# Fitting an antibody to a Clostridioides regulatory protein

The target is a regulatory protein from Clostridioides, or possibly one domain of it: MEFLGTRIRERRKELGLTIEQLSEKIDIGYNHLSNIERGRKIPSLSTFLELINALDISADIILKDSVEHVKPNVLNEITNKLEDLNPDQLRTVEEVLTVLIKNLKYLENKD

The starting binder is an antibody Fv: VH: QVQLVQSGAEVKKPGASVKVSCKAFGYTSTDANSHWVRQAPGQGLEWVGWISIYDGKTNYAQKFQGRVTMTRDTSISTAYMELSRLRSDDTAVYYCARFDESEPDSFIWGQGTMVTVSS VL: DIQMTQSPSSVSASVGDRVTIACRASESIEGDVNWYQQRPGKAPQLLIYAADYLQSGVPSRFSGSGSGTDFTLTINSLQPEDFATYYCQQGFQKRLTFGGGTKLEIK

Computed backbone of the complex, before any changes:
């Protein structure tokens, strides 16, 4: 959770956006965005997807080192599945994505 | 050490306008929105609106649409709130606040500006 | 817009008491509640953020809890300096929405 938030904050700062400017791009307040970036709150799937789109970032960049070990067609497949899912299915995807990203980032940093 | 310093107290008659200033000190190149919140005597906190210091875009609470105008002067790091056609129930302390991204990420508040509207 | 309903509007308590203040959001705010303390003549000061995180320098007798739409601020072993008005504020939306406030009076 904290690793996802840190990547989001770093990307936002790379784009030169204030938290208020990012809030302007999505339907989420500054406090909530800050809490996500600081790892205090877990974003919902819909909030996560809004963040990815607003940061002009593909899932490849968020999964940087792990995407290099996983072919880009996996990312396309995930995107296609998200478009067809009902709300309950999206909630399940959110849980899996959150855990997966955290674990993949941890493994990336091992010596 | 971010600080917000507001202009001094104002006494106005009904129908007049008031312009309150809020100058930021210690901010670097970060362009945060300046929020305005008021508090009538003995009452709770009421959000008035915000202005983006970066591009000047504004968002006002519906109650104040048509009576409030927010502006900024980036050269002196100052935001302004002007409230027109004042009524006695506009008597309040007006606070400015800006979100500061230094740990833990929270709003920094000005000292408040008392605006008294009396006939 | 999300509305924040705070109760009670006032409470009278003795030094050493436990006081609990409730705040309810009109919709889920994903746990994003702040609690402020306001002393007379002063700007509000942050006590609790993200529902249950204590701001630096805030005594440990203060705590927050809650989820979904229902949140509480608890003051254990009330002290004379805790005499103030307390506000909840939702951080989920872009605008600042406050509860109506709870005035804490020391008997």
């Amino acid at each position: 959770m904290e690793f996802l938030g840190t990547r989001i904050r770093e990307r936002r700062k790379e784009l030169g956006l204030t938290i208020e400017q990012l809030s302007e791009k999505i339907d989420i307040g500054y406090n909530h965005l800050s809490n996500i970036e600081r790892g205090r709150k877990i974003p919902s799937l819909s909030t996560f997807l809004e963040l990815i789109n607003a940061l002009d970032i593909s899932a490849d960049i968020i999964l940087k080192d792990s995407v290099e070990h996983v072919k880009p067609n996996v990312l396309n497949e995930i995107t296609n599945k998200l478009e067809d899912l009902n709300p309950d299915q999206l909630r399940t995807v959110e849980e899996v994505l959150t855990v997966l990203i955290k674990n993949l980032k941890y493994l990336e940093n091992k010596d | 050490q971010v600080q917000l310093v507001q202009s001094g107290a104002e006494v106005k008659k009904p129908g007049a306008s008031v312009k309150v200033s809020c100058k930021a000190f210690g901010y670097t190149s970060t362009d945060a929105n300046s929020h305005w919140v008021r508090q009538a005597p003995g009452q709770g906190l009421e959000w008035v609106g915000w202005i983006s210091i970066y591009d000047g875009k504004t968002n006002y609470a519906q109650k104040f649409q048509g009576r409030v105008t927010m502006t900024r002067d980036t050269s002196i790091s100052t935001a302004y709130m002007e409230l027109s056609r004042l009524r006695s129930d506009d008597t309040a302390v007006y606070y400015c606040a800006r979100f500061d991204e230094s740990e833990p990420d929270s709003f920094i508040w000005g000292q408040g500006t008392m605006v008294t509207v009396s006939s | 817009d999300i509305q924040m309903t705070q109760s009670p509007s006032s409470v009278s308590a003795s030094v050493g008491d436990r006081v609990t203040i409730a705040c309810r959001a009109s919709e889920s705010i994903e746990g994003d509640v702040n609690w402020y303390q306001q002393r007379p003549g002063k700007a509000p000061q942050l006590l609790i953020y993200a529902a249950d995180y204590l701001q630096s320098g805030v005594p440990s007798r203060f705590s927050g809890s809650g989820s979904g739409t229902d949140f509480t601020l608890t003051i254990n072993s009330l002290q004379p300096e805790d005499f103030a008005t307390y506000y909840c504020q939702q951080g989920f939306q872009k605008r600042l929405t406050f509860g109506g406030g709870t005035k804490l009076e020391i008997k």

The site is largely helical, with Tyr30, Asn31 and His32 at its centre. Initially, VH Phe99 rests against Tyr30 and Asn31, while VL loops surround His32. The target also presents acidic Glu20 and Glu24 and basic Arg38, Arg40 and Lys41.

Binder residues are marked VH or VL, and unmarked residues belong to the target. Numbering is sequential along each chain. All structures and outcomes here are computed predictions, with no assay behind them.

## The centre of the site and its surrounding loops

Problem 1: What is the net effect of serine in place of VL Asp32?

Solution: A predicted gain in binding, making this the current lead. Serine keeps the hydrogen bonds to His32 and Asn35 but gives up contact with Asn31 and the His32 backbone. VL Glu30 gains a bond to the Ser44 backbone. A small, neutral hydroxyl may fit this polar spot more easily than a carboxylate.

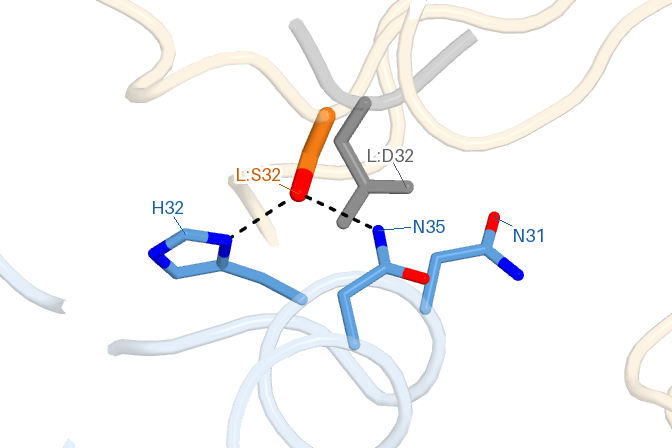
Serine (orange) replaces VL Asp32 (gray) beside target Asn31, His32 and Asn35 (blue). The close-ups each come from a single predicted structure, whose polar contacts are dashed; the discussion ignores those that don't recur across predictions.

Problem 2: Would tyrosine in place of VH Phe99, with leucine in place of VL Phe92, mature affinity?

Solution: No, predicted affinity stays flat, and neither swap is kept. The VH ring stays on Tyr30 and trades Ser34 for Asn31. Leucine loses Ile28 but preserves the His32 contact and the backbone hydrogen bond with Gly29.

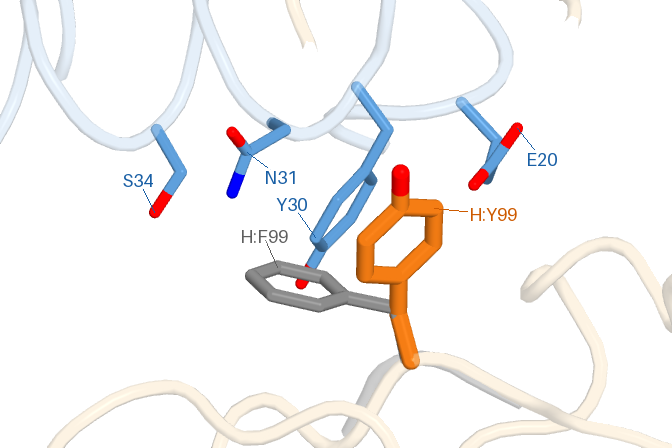
Tyrosine in place of VH Phe99, near Tyr30, Asn31 and Ser34.

Problem 3: Does histidine in place of VH Ser52 make a better binder?

Solution: No, it is predicted to be comparable, so the current lead stands. Neither side chain touches the target consistently.

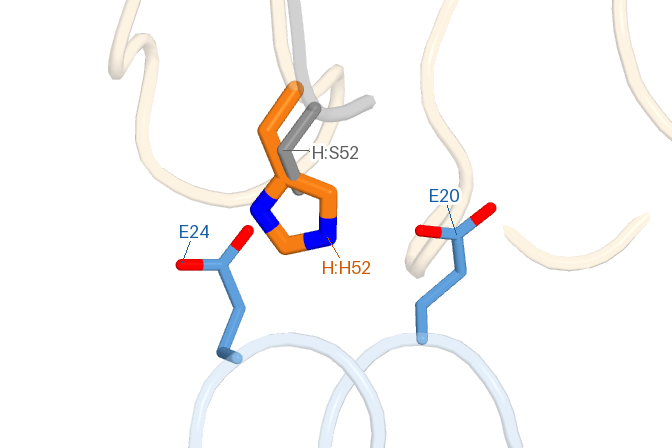
Histidine in place of VH Ser52, with Glu20 and Glu24.

Problem 4: Would a variant with leucine in place of VL Gly91 outcompete the current lead?

Solution: Plausibly not; the models look evenly matched, and glycine stays. Leucine meets Asn31 but forfeits a backbone hydrogen bond with His32, perhaps an even trade.

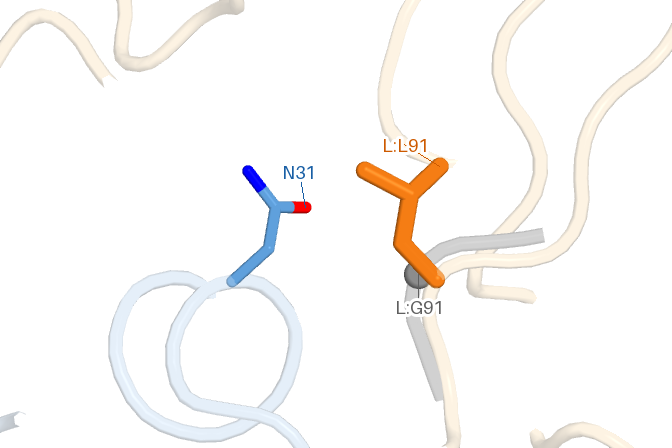
Leucine in place of VL Gly91, beside Asn31.

## The acidic patch and Tyr30

Problem 5: What is the net effect of serine in place of VL Gln93 and arginine in place of VL Lys94?

Solution: A large predicted gain in binding, and both swaps carry forward. VL residue 93 only grazes Gly29 either way. Where lysine leans on Ser23, arginine hydrogen-bonds to it and lies along Glu24, Asp27 and Ile28. Its broad, positive tip plausibly suits this acidic surface, though the trial does not separate the swaps.

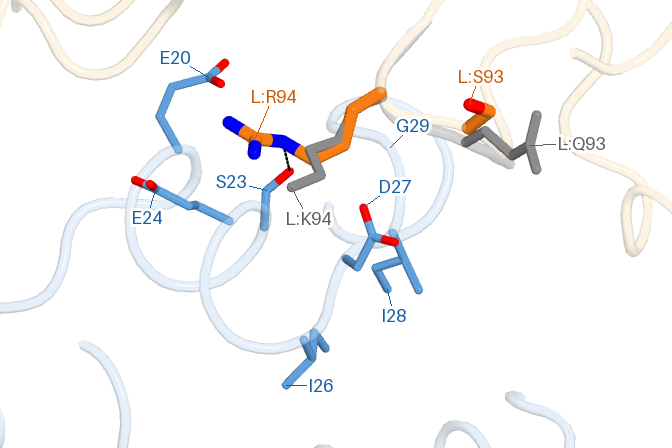
Serine and arginine in place of VL Gln93 and VL Lys94, near Ser23, Glu24, Asp27 and Gly29.

Problem 6: Would glutamine in place of VH Asn33, with tyrosine in place of VH Phe99, count as affinity maturation?

Solution: Yes, predicted affinity rises, and the pair joins the current lead. The longer glutamine still hydrogen-bonds to Glu20 and also reaches Tyr30. Tyrosine covers Tyr30 and Asn31 as phenylalanine does. Nearby, VH Asp31 gains a salt bridge with Arg12 and contact with Ile19, so the benefit may involve the whole CDR-H1 loop.

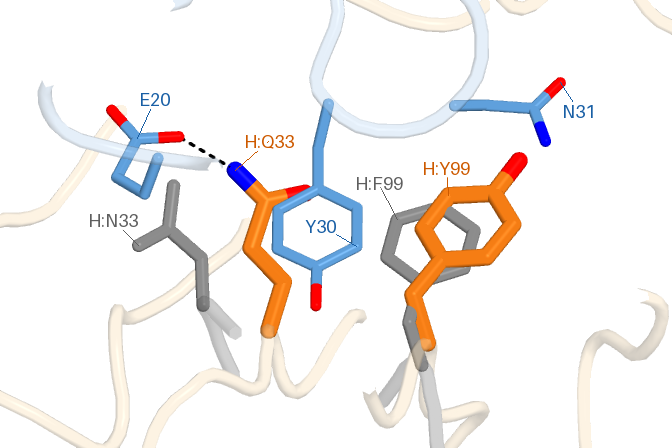
Glutamine and tyrosine in place of VH Asn33 and VH Phe99, with Glu20, Tyr30 and Asn31.

Problem 7: Is the binder better with glycine in place of VH Gln33?

Solution: No, it is predicted to be worse, so glutamine stays. Glycine bonds to Glu20 through its backbone but has no side chain to lay against Tyr30, and VH Asp31 lets go of Arg12 and Ile19. Glutamine probably supplies packing and helps steady the loop.

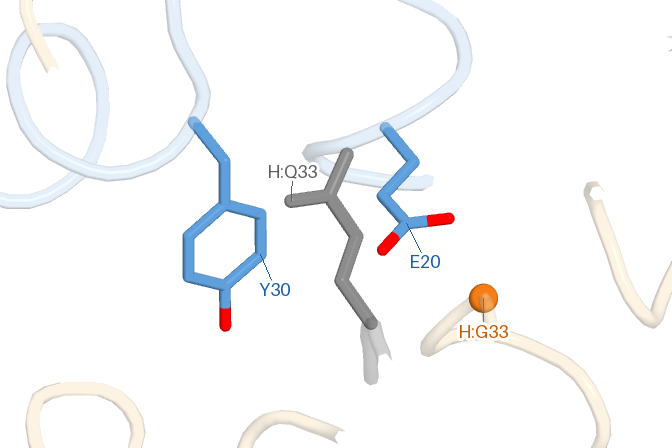
Glycine in place of VH Gln33, near Glu20 and Tyr30.

Problem 8: Would a variant with serine in place of VH Tyr99 and tyrosine in place of VL Arg94 outcompete the current lead?

Solution: No, it is expected to lose by a wide margin and is dropped. Serine touches Tyr30 and hydrogen-bonds to Asn31, but offers much less surface than a ring. The VL tyrosine bonds to Glu24 yet lacks arginine's salt bridge with Glu20. Lost bulk, lost charge or both could be responsible.

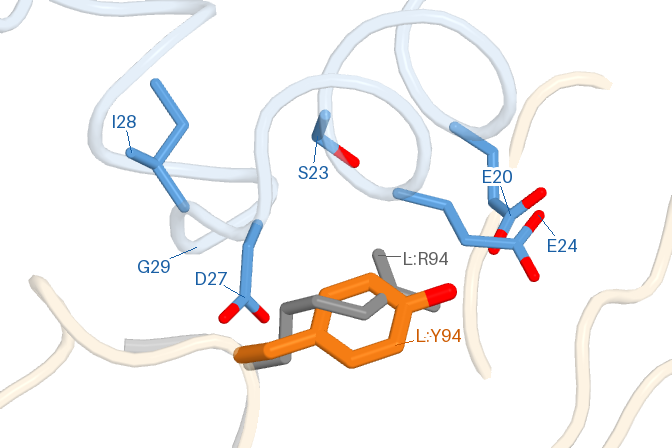
Tyrosine in place of VL Arg94, with Glu20, Ser23, Glu24 and Asp27.

Problem 9: How does binding change overall with leucine in place of VH Asp55 and glutamine in place of VH Tyr99?

Solution: The prediction is a net loss, and neither swap stays. Leucine settles against Glu20 and Gln21, where aspartate merely brushes Gln21. Glutamine keeps Tyr30 and hydrogen-bonds to Asn31. That bond may be a poor substitute for aromatic packing, or the greasy leucine may suit its polar neighbours badly.

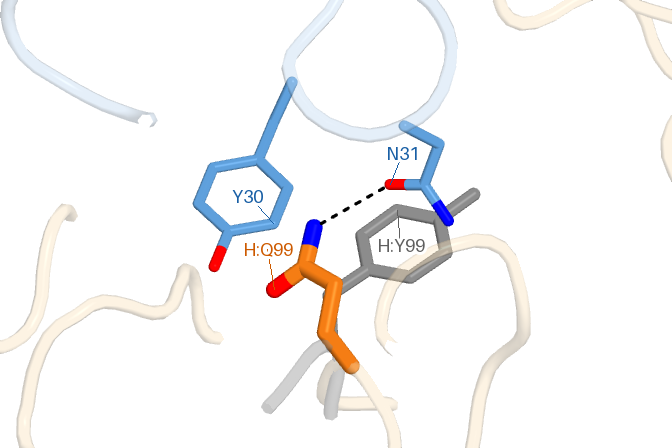
Glutamine in place of VH Tyr99, beside Tyr30 and Asn31.

## Around His32 and out to the rim

Problem 10: Is serine in place of VL Ile29 an affinity-maturing swap?

Solution: No, computed affinity holds level, and isoleucine remains. Either residue only skims His32, so little seems to be at stake.

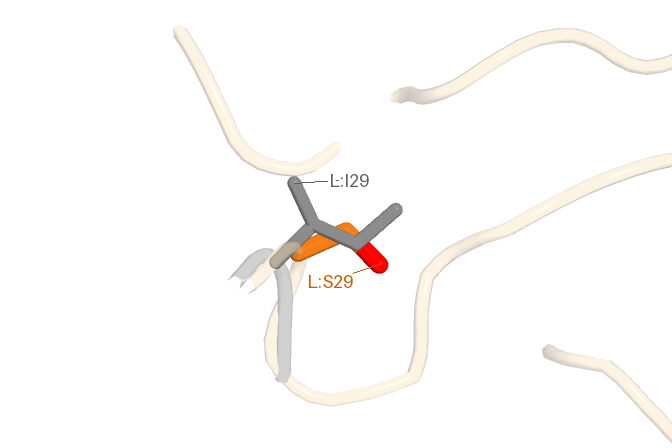
Serine in place of VL Ile29, with no target residue close enough to draw.

Problem 11: Do leucine in place of VH Tyr54 and tyrosine in place of VL Ala50 give a better binder?

Solution: No, the pair is predicted to be worse and is set aside. Leucine loosens the contact with Thr18. Alanine touches only Lys41, whereas the new tyrosine also spreads over His32, Asn35 and Arg40. It hydrogen-bonds to His32, but the backbone bond to Lys41 disappears, as do the bonds from VL Ser32 to His32 and Asn35. The ring may be crowding its neighbour out.

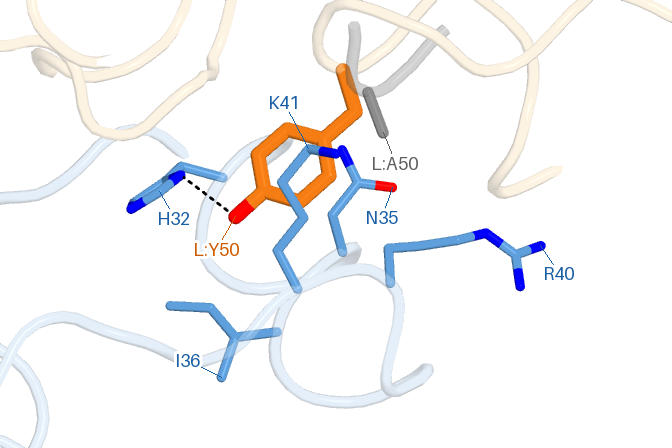
Tyrosine in place of VL Ala50, among His32, Asn35, Arg40 and Lys41.

Problem 12: Would leucine in place of VH Tyr54, on its own, outcompete the current lead?

Solution: Plausibly not; the prediction is about even, and tyrosine stays. Packing against Thr18 fades and VH Asp31 trades its Arg12 salt bridge for other contacts, at no evident cost. This points to the tyrosine at VL 50 as the likely liability in the previous trial.

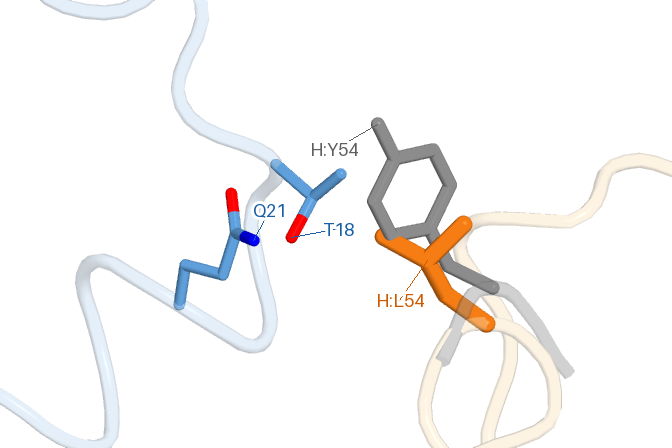
Leucine in place of VH Tyr54, near Thr18 and Gln21.

Problem 13: What is the net result of threonine in place of VH Asp31 and tryptophan in place of VL Arg94?

Solution: A large loss in predicted binding, so the current lead holds. Aspartate engages Arg12, Thr18, Ile19 and Tyr30, while threonine makes no lasting contact. Tryptophan covers much the same surface as arginine but cannot form the Glu20 salt bridge. Each swap removes a charge that complements the target, and their shares of the loss are unknown.

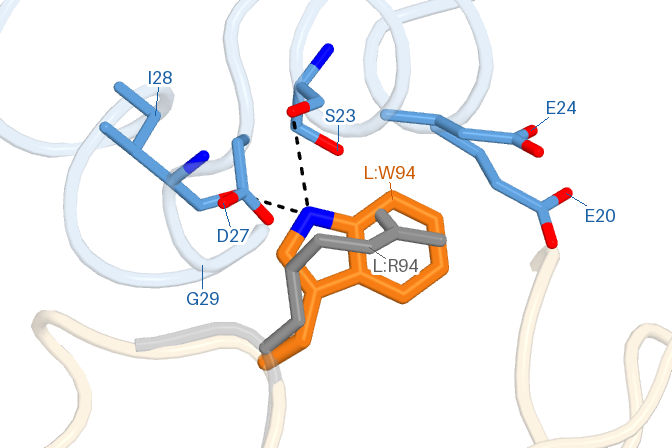
Tryptophan in place of VL Arg94, with Glu20, Ser23, Glu24, Asp27 and Ile28.

Problem 14: Would isoleucine in place of VL Glu30, with tyrosine in place of VL Phe92, mature affinity?

Solution: No, modelled affinity erodes, and both swaps are discarded. Isoleucine still touches His32 but cannot reproduce glutamate's hydrogen bonds to His32, Ser44 and Thr47. Tyrosine keeps phenylalanine's contacts, making the missing polar network the likelier cause.

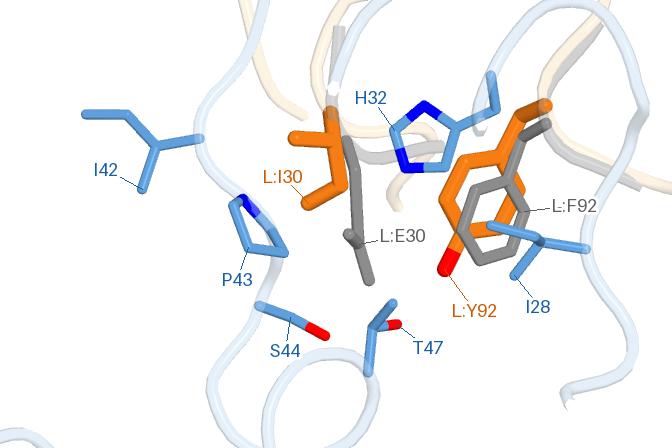
Isoleucine and tyrosine in place of VL Glu30 and VL Phe92, near His32, Ser44 and Thr47.

Problem 15: Is the variant with threonine in place of VL Phe92 the better binder?

Solution: No, it is predicted to be comparable, and phenylalanine remains. Threonine retains the His32 contact and the backbone bond with Gly29, neither of which appears to need a ring.

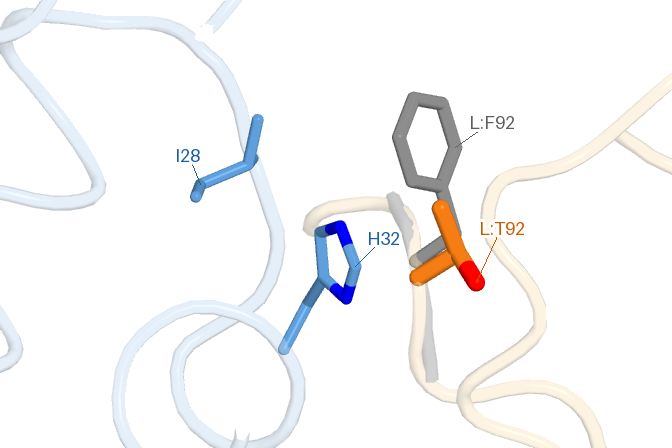
Threonine in place of VL Phe92, with Ile28 and His32.

## The whole interface

The best design overall comes from trial 6 and is predicted to bind far better than the start. It carries VH Gln33, VH Tyr99, VL Ser32, VL Ser93 and VL Arg94.

Its sequence is: VH: QVQLVQSGAEVKKPGASVKVSCKAFGYTSTDAQSHWVRQAPGQGLEWVGWISIYDGKTNYAQKFQGRVTMTRDTSISTAYMELSRLRSDDTAVYYCARYDESEPDSFIWGQGTMVTVSS VL: DIQMTQSPSSVSASVGDRVTIACRASESIEGSVNWYQQRPGKAPQLLIYAADYLQSGVPSRFSGSGSGTDFTLTINSLQPEDFATYYCQQGFSRRLTFGGGTKLEIK

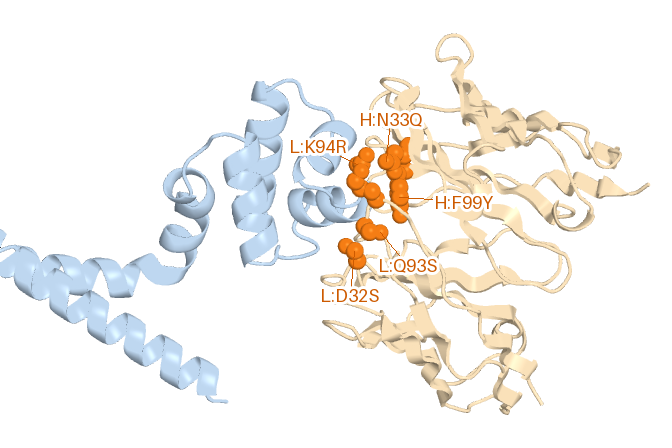
The final complex, with the target pale blue, the binder pale orange and side chains that differ from the start as orange spheres.

At the acidic patch, the predictions favor arginine at VL 94, long and positive enough to pair with Glu20 while lying along Glu24 and Asp27. Around Tyr30, they favor aspartate at VH 31, glutamine at VH 33 and an aromatic ring at VH 99. Around His32, they favor a hydrogen-bonding glutamate at VL 30, a small polar serine at VL 32 and a compact residue at VL 50. Several of these preferences are inferred from paired swaps.

The models tolerate the lone swaps tried at VH 52, VH 54, VL 29, VL 91 and VL 92. They argue against glycine at VH 33 and, less directly, against aromatics at VL 94, bulk at VL 50, losing the ring at VH 99 and removing the acids at VH 31 or VL 30. Above all, they favor matched charges and intact hydrogen bonds over simply covering more of the target.